The surface this nanobody covered was a largely hydrophobic patch on an SCP2 domain-containing protein from Paramecium, formed by a helix near the start of the chain and a loop near its end, with charged residues at the rim. All structures and outcomes were computed rather than measured, with changes in binding reflecting how a structure prediction model rated each variant's interface.

Target sequence: MHSDPIFVFMASKGLSDKLRKKVKGKICFKVIRGSEHKLWLIDIDSKKVIPDTSKDADTIFNIQDDDMVCFSKGQTNLRTLFMRKKLVIEGDFANAIRFTSDLLPKMPLL

Starting nanobody: QVQLQESGGGLVQAGGSLRLSCAVSGSSFYLLGTDWYRQAPGKQRELVASLIGYDSTNYADSVKGRFTITRDNAKNTVYLQMNSLKPEDTAVYYCHAEVVLDAYNPEVYNYWGQGTQVTVSS

In silico complex, binder last:
Amino acid sequence: MHSDPIFVFMASKGLSDKLRKKVKGKICFKVIRGSEHKLWLIDIDSKKVIPDTSKDADTIFNIQDDDMVCFSKGQTNLRTLFMRKKLVIEGDFANAIRFTSDLLPKMPLL
Amino acid sequence: QVQLQESGGGLVQAGGSLRLSCAVSGSSFYLLGTDWYRQAPGKQRELVASLIGYDSTNYADSVKGRFTITRDNAKNTVYLQMNSLKPEDTAVYYCHAEVVLDAYNPEVYNYWGQGTQVTVSS
């Protein structure tokens, strides 16, 4: 996935201070590209990013890979993607408002 | 494995411009960040410009307003545009990258280019 470096950065370098203050629990990104998908579980309490699971997620964001990249750059937001029917949300919907693009790393080749 | 190849160095008159390139190549890697460093003779290597992570682009105070770090995603290349060059900018310039080779073991590895000489004549 083109968005993979975003999550790999968080797994290797840690979560931002802003993310840990603004969001609680477990957020899963299900990133979709064609017939493929990749799961990334952000566990705020344990400060871990875990691939290939949605276990105990409070929210699952079903998002296209290209939209995930645009979101990480601040070119869109999760609420706008939801309103345009480009984002499907499972669980706690309020996390689409809490999880702003400034909580994500800016990746050099995205 | 990951390789970094710098190019674009050379001799230039004070007030002139150069653009350095750093081509990043390899298989099965995730690029986390890229930086430019420089080392003048007898001095420690210093950070010049950074294109990384949670923070915005960062520049050393001595180059702010004159140097710009940019990227070309299609070519996997990072650039350092150097304008209004001064003799004190004379140094070997190094591209540096932080990468992860395996998403399941997200250990960070550091890779350096061979360096490219920039010489600014007065």

At the outset, the binder's CDR1 lay on the target helix around V8 and F9, while CDR2 reached the target loop around P105. CDR3 also met the helix, where its E98 formed a salt bridge with target K13. Each variant was made from the best design so far, called the parent, and compared with it.

## Variant 1: alanines in CDR1

Y30->A/L32->A greatly reduced predicted binding. In the parent, binder Y30 rested on target D4 and V8, and binder L32 on V8, F9 and K13. The variant could not be placed confidently. Two methyl groups probably left too little surface against the helix, though the substitutions' separate effects were unresolved.

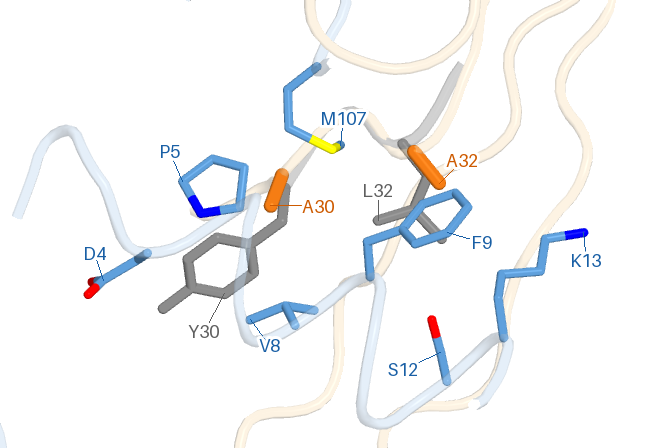
Y30->A/L32->A overlaid on the parent's pose near target D4, V8, F9 and K13, with old side chains gray, new ones orange and target residues blue. Throughout, dashed lines are the polar contacts of just the one model drawn; only those that persist from model to model count as bonds in the text.

## Variant 2: positions 31 and 106

With L31->R/P106->N, predicted binding fell sharply. Binder L31 had touched target L109, and binder P106 had sat against A11 and S12. No reliable pose emerged. Both substitutions put polar groups where nonpolar ones had packed, so either could have been responsible.

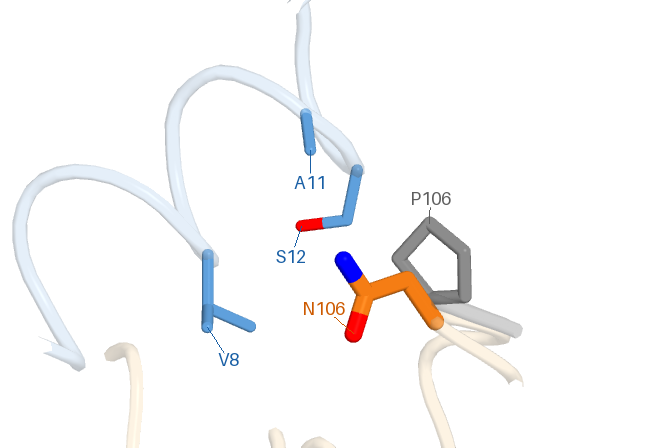
P106->N overlaid on the parent's pose beside target V8, A11 and S12.

## Variant 3: positions 32 and 53

L32->Y/G53->N strongly reduced predicted binding and left the pose uncertain. Binder G53 had made a backbone-to-backbone hydrogen bond with target K106. Asparagine may have disturbed that geometry, or tyrosine may have been too bulky for leucine's place against target V8 and F9.

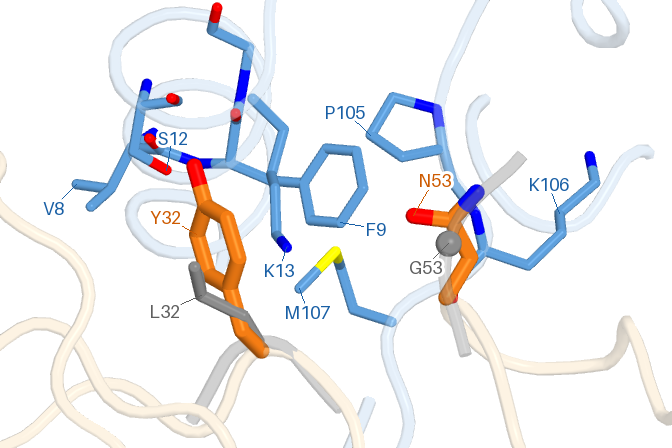
L32->Y/G53->N on the parent's pose, with target V8, F9, K13 and K106.

## Variant 4: positions 31 and 104

Predicted binding was much reduced by L31->Q/Y104->V, and no dependable placement was found. Binder Y104 had packed against target P51 and D52 and hydrogen-bonded to D52. Valine lacks both that reach and the hydroxyl, while glutamine was plausibly a poorer partner than leucine for target L109.

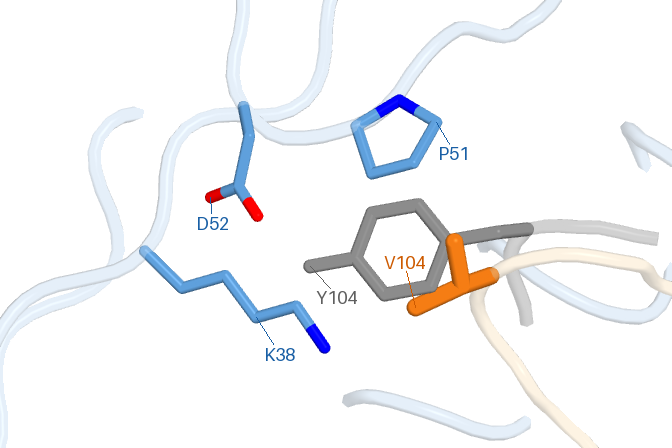
Y104->V beside target K38, P51 and D52.

## Variant 5: tryptophans in CDR2

I52->W/G53->W reduced predicted binding. Binder I52 had only grazed target K106, whose backbone bonded to binder G53. Adjacent indole rings may have crowded the loop, but without a trustworthy pose their contacts were unknown.

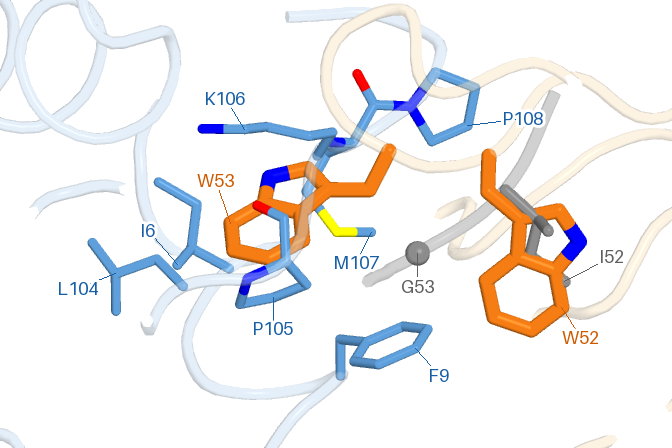
I52->W/G53->W superimposed on the parent's pose near target F9, P105, K106 and P108.

## Variant 6: serine at 30

On its own, Y30->S caused a large reduction in predicted binding. Serine kept a hydroxyl but removed the ring that had covered target D4 and V8, and the pose became uncertain. This suggested that the tyrosine's broad packing surface mattered.

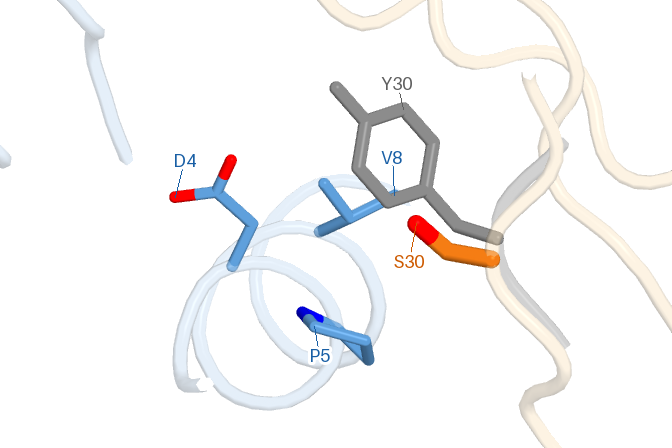
Y30->S on the parent's pose beside target D4, P5 and V8.

## Variant 7: positions 31 and 54

L31->R/Y54->M sharply reduced predicted binding, with no confident placement. Binder Y54 had lain against target F9, S16, L104 and P105, hydrogen-bonding to the backbone of G14 and S16. Methionine may have fitted there poorly, or arginine's charge may have been unwelcome beside target L109.

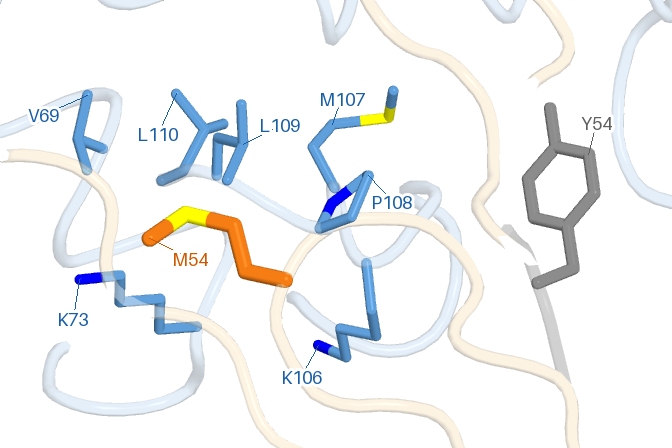
Y54->M overlaid on the parent's pose, with target V69, K73, M107 and P108.

## Variant 8: glycine at 56

S56->G improved predicted binding, and this variant became the parent. Neither serine nor glycine at this CDR2 position touched the target consistently, so direct contacts did not explain the gain. Glycine's wider range of backbone angles may have helped the loop settle.

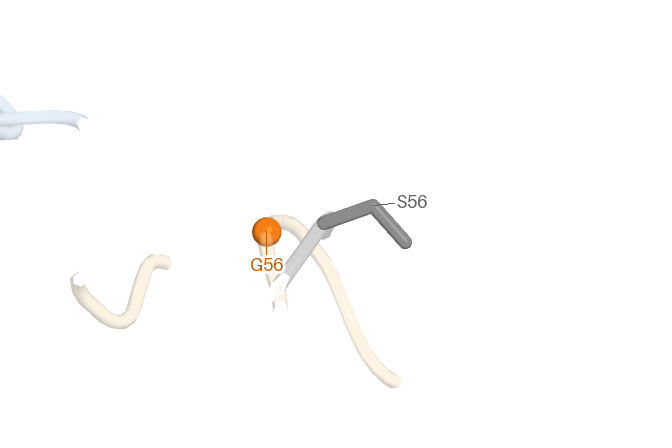
S56->G, with no target residue near enough to be drawn.

## Variant 9: positions 32 and 54

Predicted binding dropped steeply with L32->Y/Y54->F, and the pose was unresolved. One substitution enlarged the side chain facing target V8, F9 and K13. The other removed the hydroxyl available to the backbone of target G14 and S16. This pair alone could not separate the two effects.

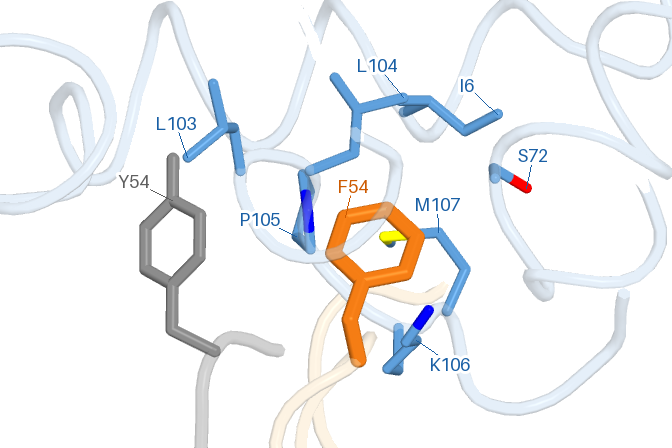
Y54->F on the parent's pose near target I6, S72, L104 and P105.

## Variant 10: phenylalanine at 54

Y54->F alone left predicted binding essentially unchanged, and the parent was kept. Phenylalanine still met target F9, S16 and P105, without the hydrogen bonds. Elsewhere, binder L51 and A103 gained packing on target L109 and W40 respectively, while CDR1 lost contacts with P5, K13 and P108. The hydroxyl therefore seemed dispensable in this pose, pointing to L32->Y as the likelier problem in the previous variant.

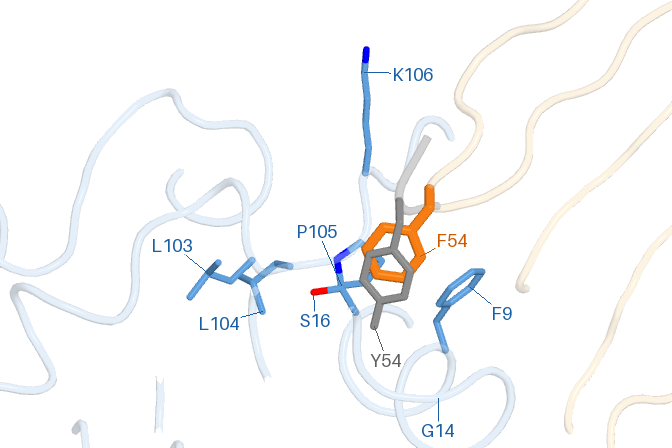
Y54->F among target F9, G14, S16 and P105.

## Variant 11: isoleucine at 103

A103->I greatly reduced predicted binding. Binder A103 had only brushed target V8 and W40, yet its larger replacement gave no reliable pose. A light contact need not mean spare room, and the branched side chain may have crowded the target or distorted CDR3.

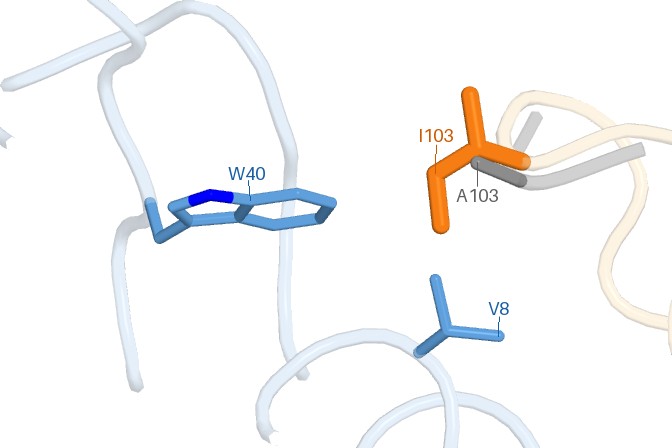
A103->I beside target V8 and W40.

## Variant 12: positions 31 and 53

After L31->F/G53->L, predicted binding was far lower and the placement uncertain. Binder L31 had rested on target P108 and L109, and binder G53 had bonded to the K106 backbone. Both substitutions added bulk facing the same target loop, perhaps more than it could accommodate.

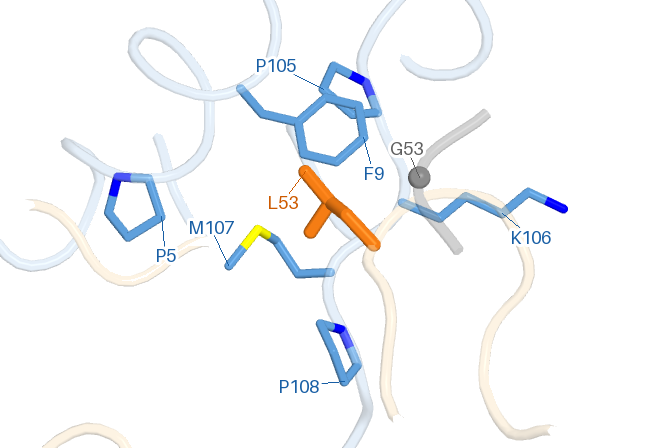
G53->L near target P5, F9, P105 and K106.

## Variant 13: positions 50 and 53

S50->T/G53->L improved predicted binding, and both substitutions were carried forward. Binder position 50 made no steady contact before or after. In place of glycine's backbone bond to target K106, binder L53 packed against P5, F9 and P105, a nonpolar cluster well suited to leucine.

The pose also shifted. Binder I52 gained target F9 and P108, while binder Y54 moved onto I6, V69 and K73 and hydrogen-bonded to the backbone of H2. Binder L31 left target P108 and L109, and binder Y30 left P5. The leucine's packing was a plausible source of the gain, but G53->L had also appeared in the previous variant, so its companion substitution evidently mattered.

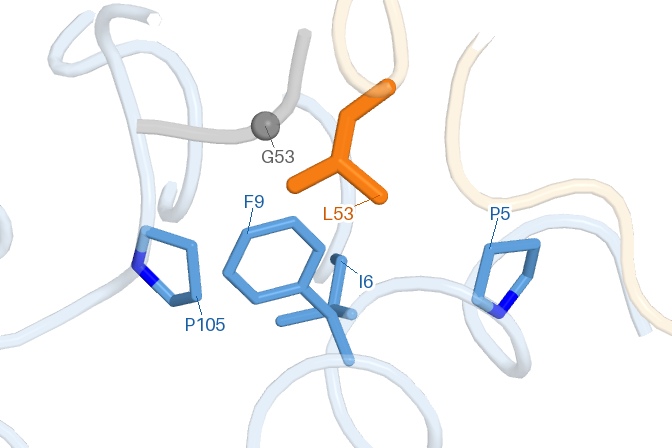
G53->L with the old binder laid onto the new pose, beside target P5, I6, F9 and P105.

## Variant 14: positions 53 and 54

L53->G/Y54->P brought a large reduction in predicted binding, with no dependable pose. Glycine removed the side chain spanning target P5, F9 and P105. Proline removed the aromatic ring from I6, V69 and K73 and restricted the backbone. Either could have dislodged CDR2.

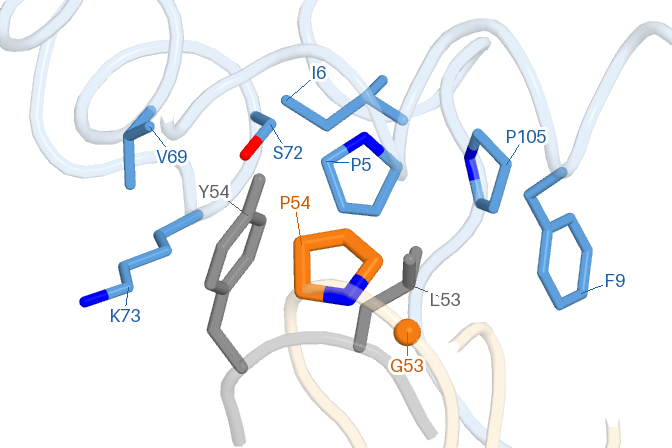
L53->G/Y54->P on the parent's pose, with target P5, F9, V69, K73 and P105.

## Variant 15: proline at 32

Predicted binding was greatly reduced by L32->P, and the binder's position became uncertain. Binder L32 had covered target V8 and F9. Although also nonpolar, proline is shorter and lacks a backbone NH, so it may have cost both packing and the shape of CDR1.

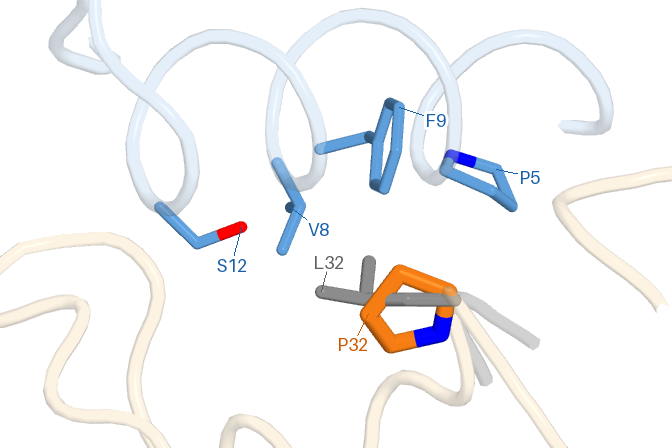
L32->P beside target P5, V8, F9 and S12.

## Variant 16: positions 54 and 108

Y54->P/V108->T strongly reduced predicted binding and yielded no clear pose. Binder V108 had only skimmed target S12 and K13, whereas binder Y54 had both packed and hydrogen-bonded. That made proline the likelier cause, though it was never tested alone.

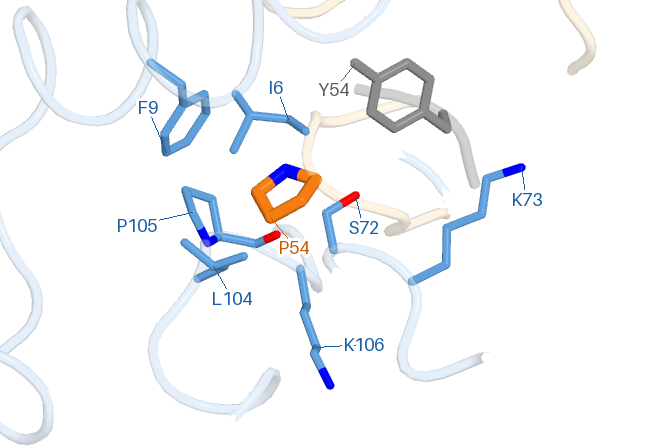
Y54->P overlaid on the parent's pose near target I6, F9, K73 and P105.

## Variant 17: tyrosine at 100

With V100->Y, predicted binding fell far below the parent's. Binder V100 had met target V8, one compact hydrophobic side chain against another. No convincing placement was found for the variant, possibly because tyrosine was too large for that space.

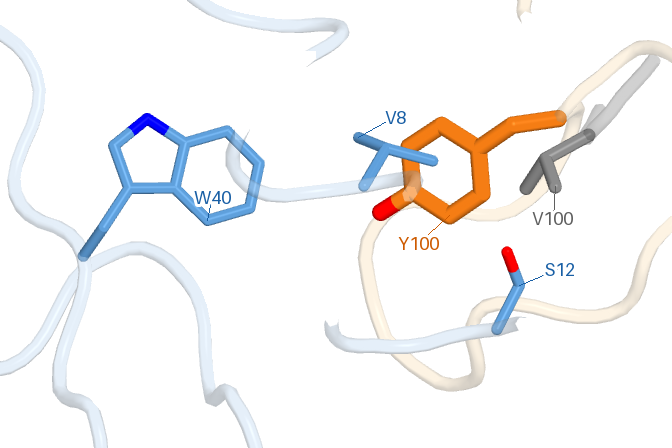
V100->Y on the parent's pose beside target V8, S12 and W40.

## Variant 18: positions 33 and 107

Predicted binding improved with G33->Q/E107->K, and both substitutions were kept. Binder Q33 lightly touched target K13, whereas glycine had made no steady contact, and binder position 107 made none with either charge. Elsewhere, binder L32 gained target P5 and binder L53 gained I6. This hinted at an indirect effect on seating, which could not be assigned to either substitution.

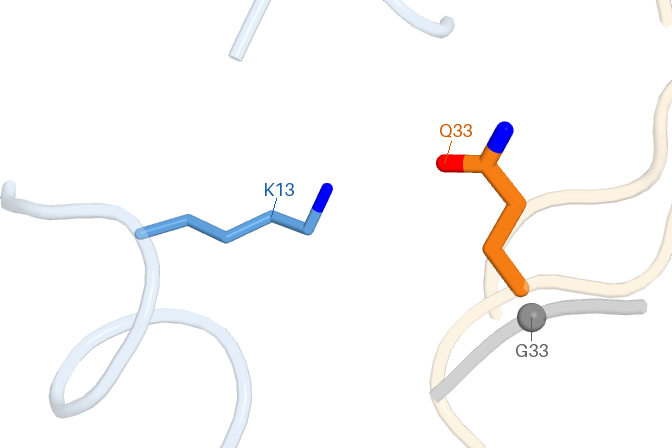
G33->Q beside target K13.

## The resulting design

That last variant was the best overall, carrying G33->Q/S50->T/G53->L/S56->G/E107->K. Its predicted binding was greatly improved over the start, and its interface was modelled with confidence.

Final nanobody: QVQLQESGGGLVQAGGSLRLSCAVSGSSFYLLQTDWYRQAPGKQRELVATLILYDGTNYADSVKGRFTITRDNAKNTVYLQMNSLKPEDTAVYYCHAEVVLDAYNPKVYNYWGQGTQVTVSS

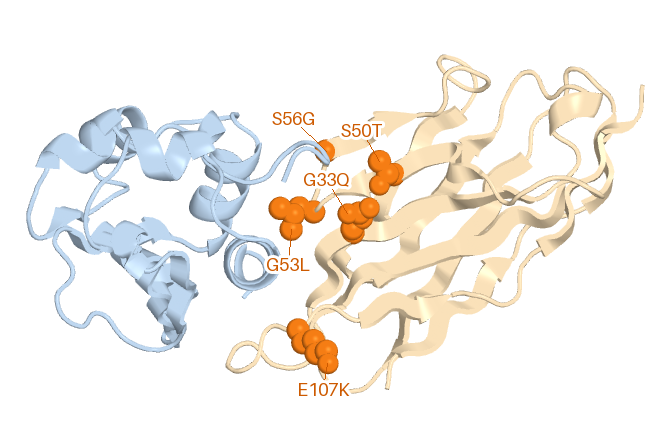
The whole final complex, with the target pale blue, the binder pale orange and side chains that differ from the start as orange spheres.

Against this target, the predictions favored close hydrophobic packing along the helix. That meant an aromatic ring at binder position 30 over target D4 and V8, and leucine at 32 over P5, V8 and F9. In CDR2, they favored leucine at 53, in the company of T50, bridging the helix and target P105, with isoleucine at 52 on target F9 and P108. Binder position 54 fared best as an aromatic residue, although its hydroxyl was shown to be dispensable only in the earlier modelled pose.

In CDR3, the favored binder kept compact V100, A103 and P106 against target V8, W40 and A11 with S12, respectively. It also kept Y104 hydrogen-bonded to target D52, and the salt bridge from E98 to target K13, which no substitution tested. Changes with little or no direct contact could help as well. The predictions argued against shrinking binder position 30 or enlarging 100 or 103, and they disfavored every variant that replaced L32 or put proline at 54.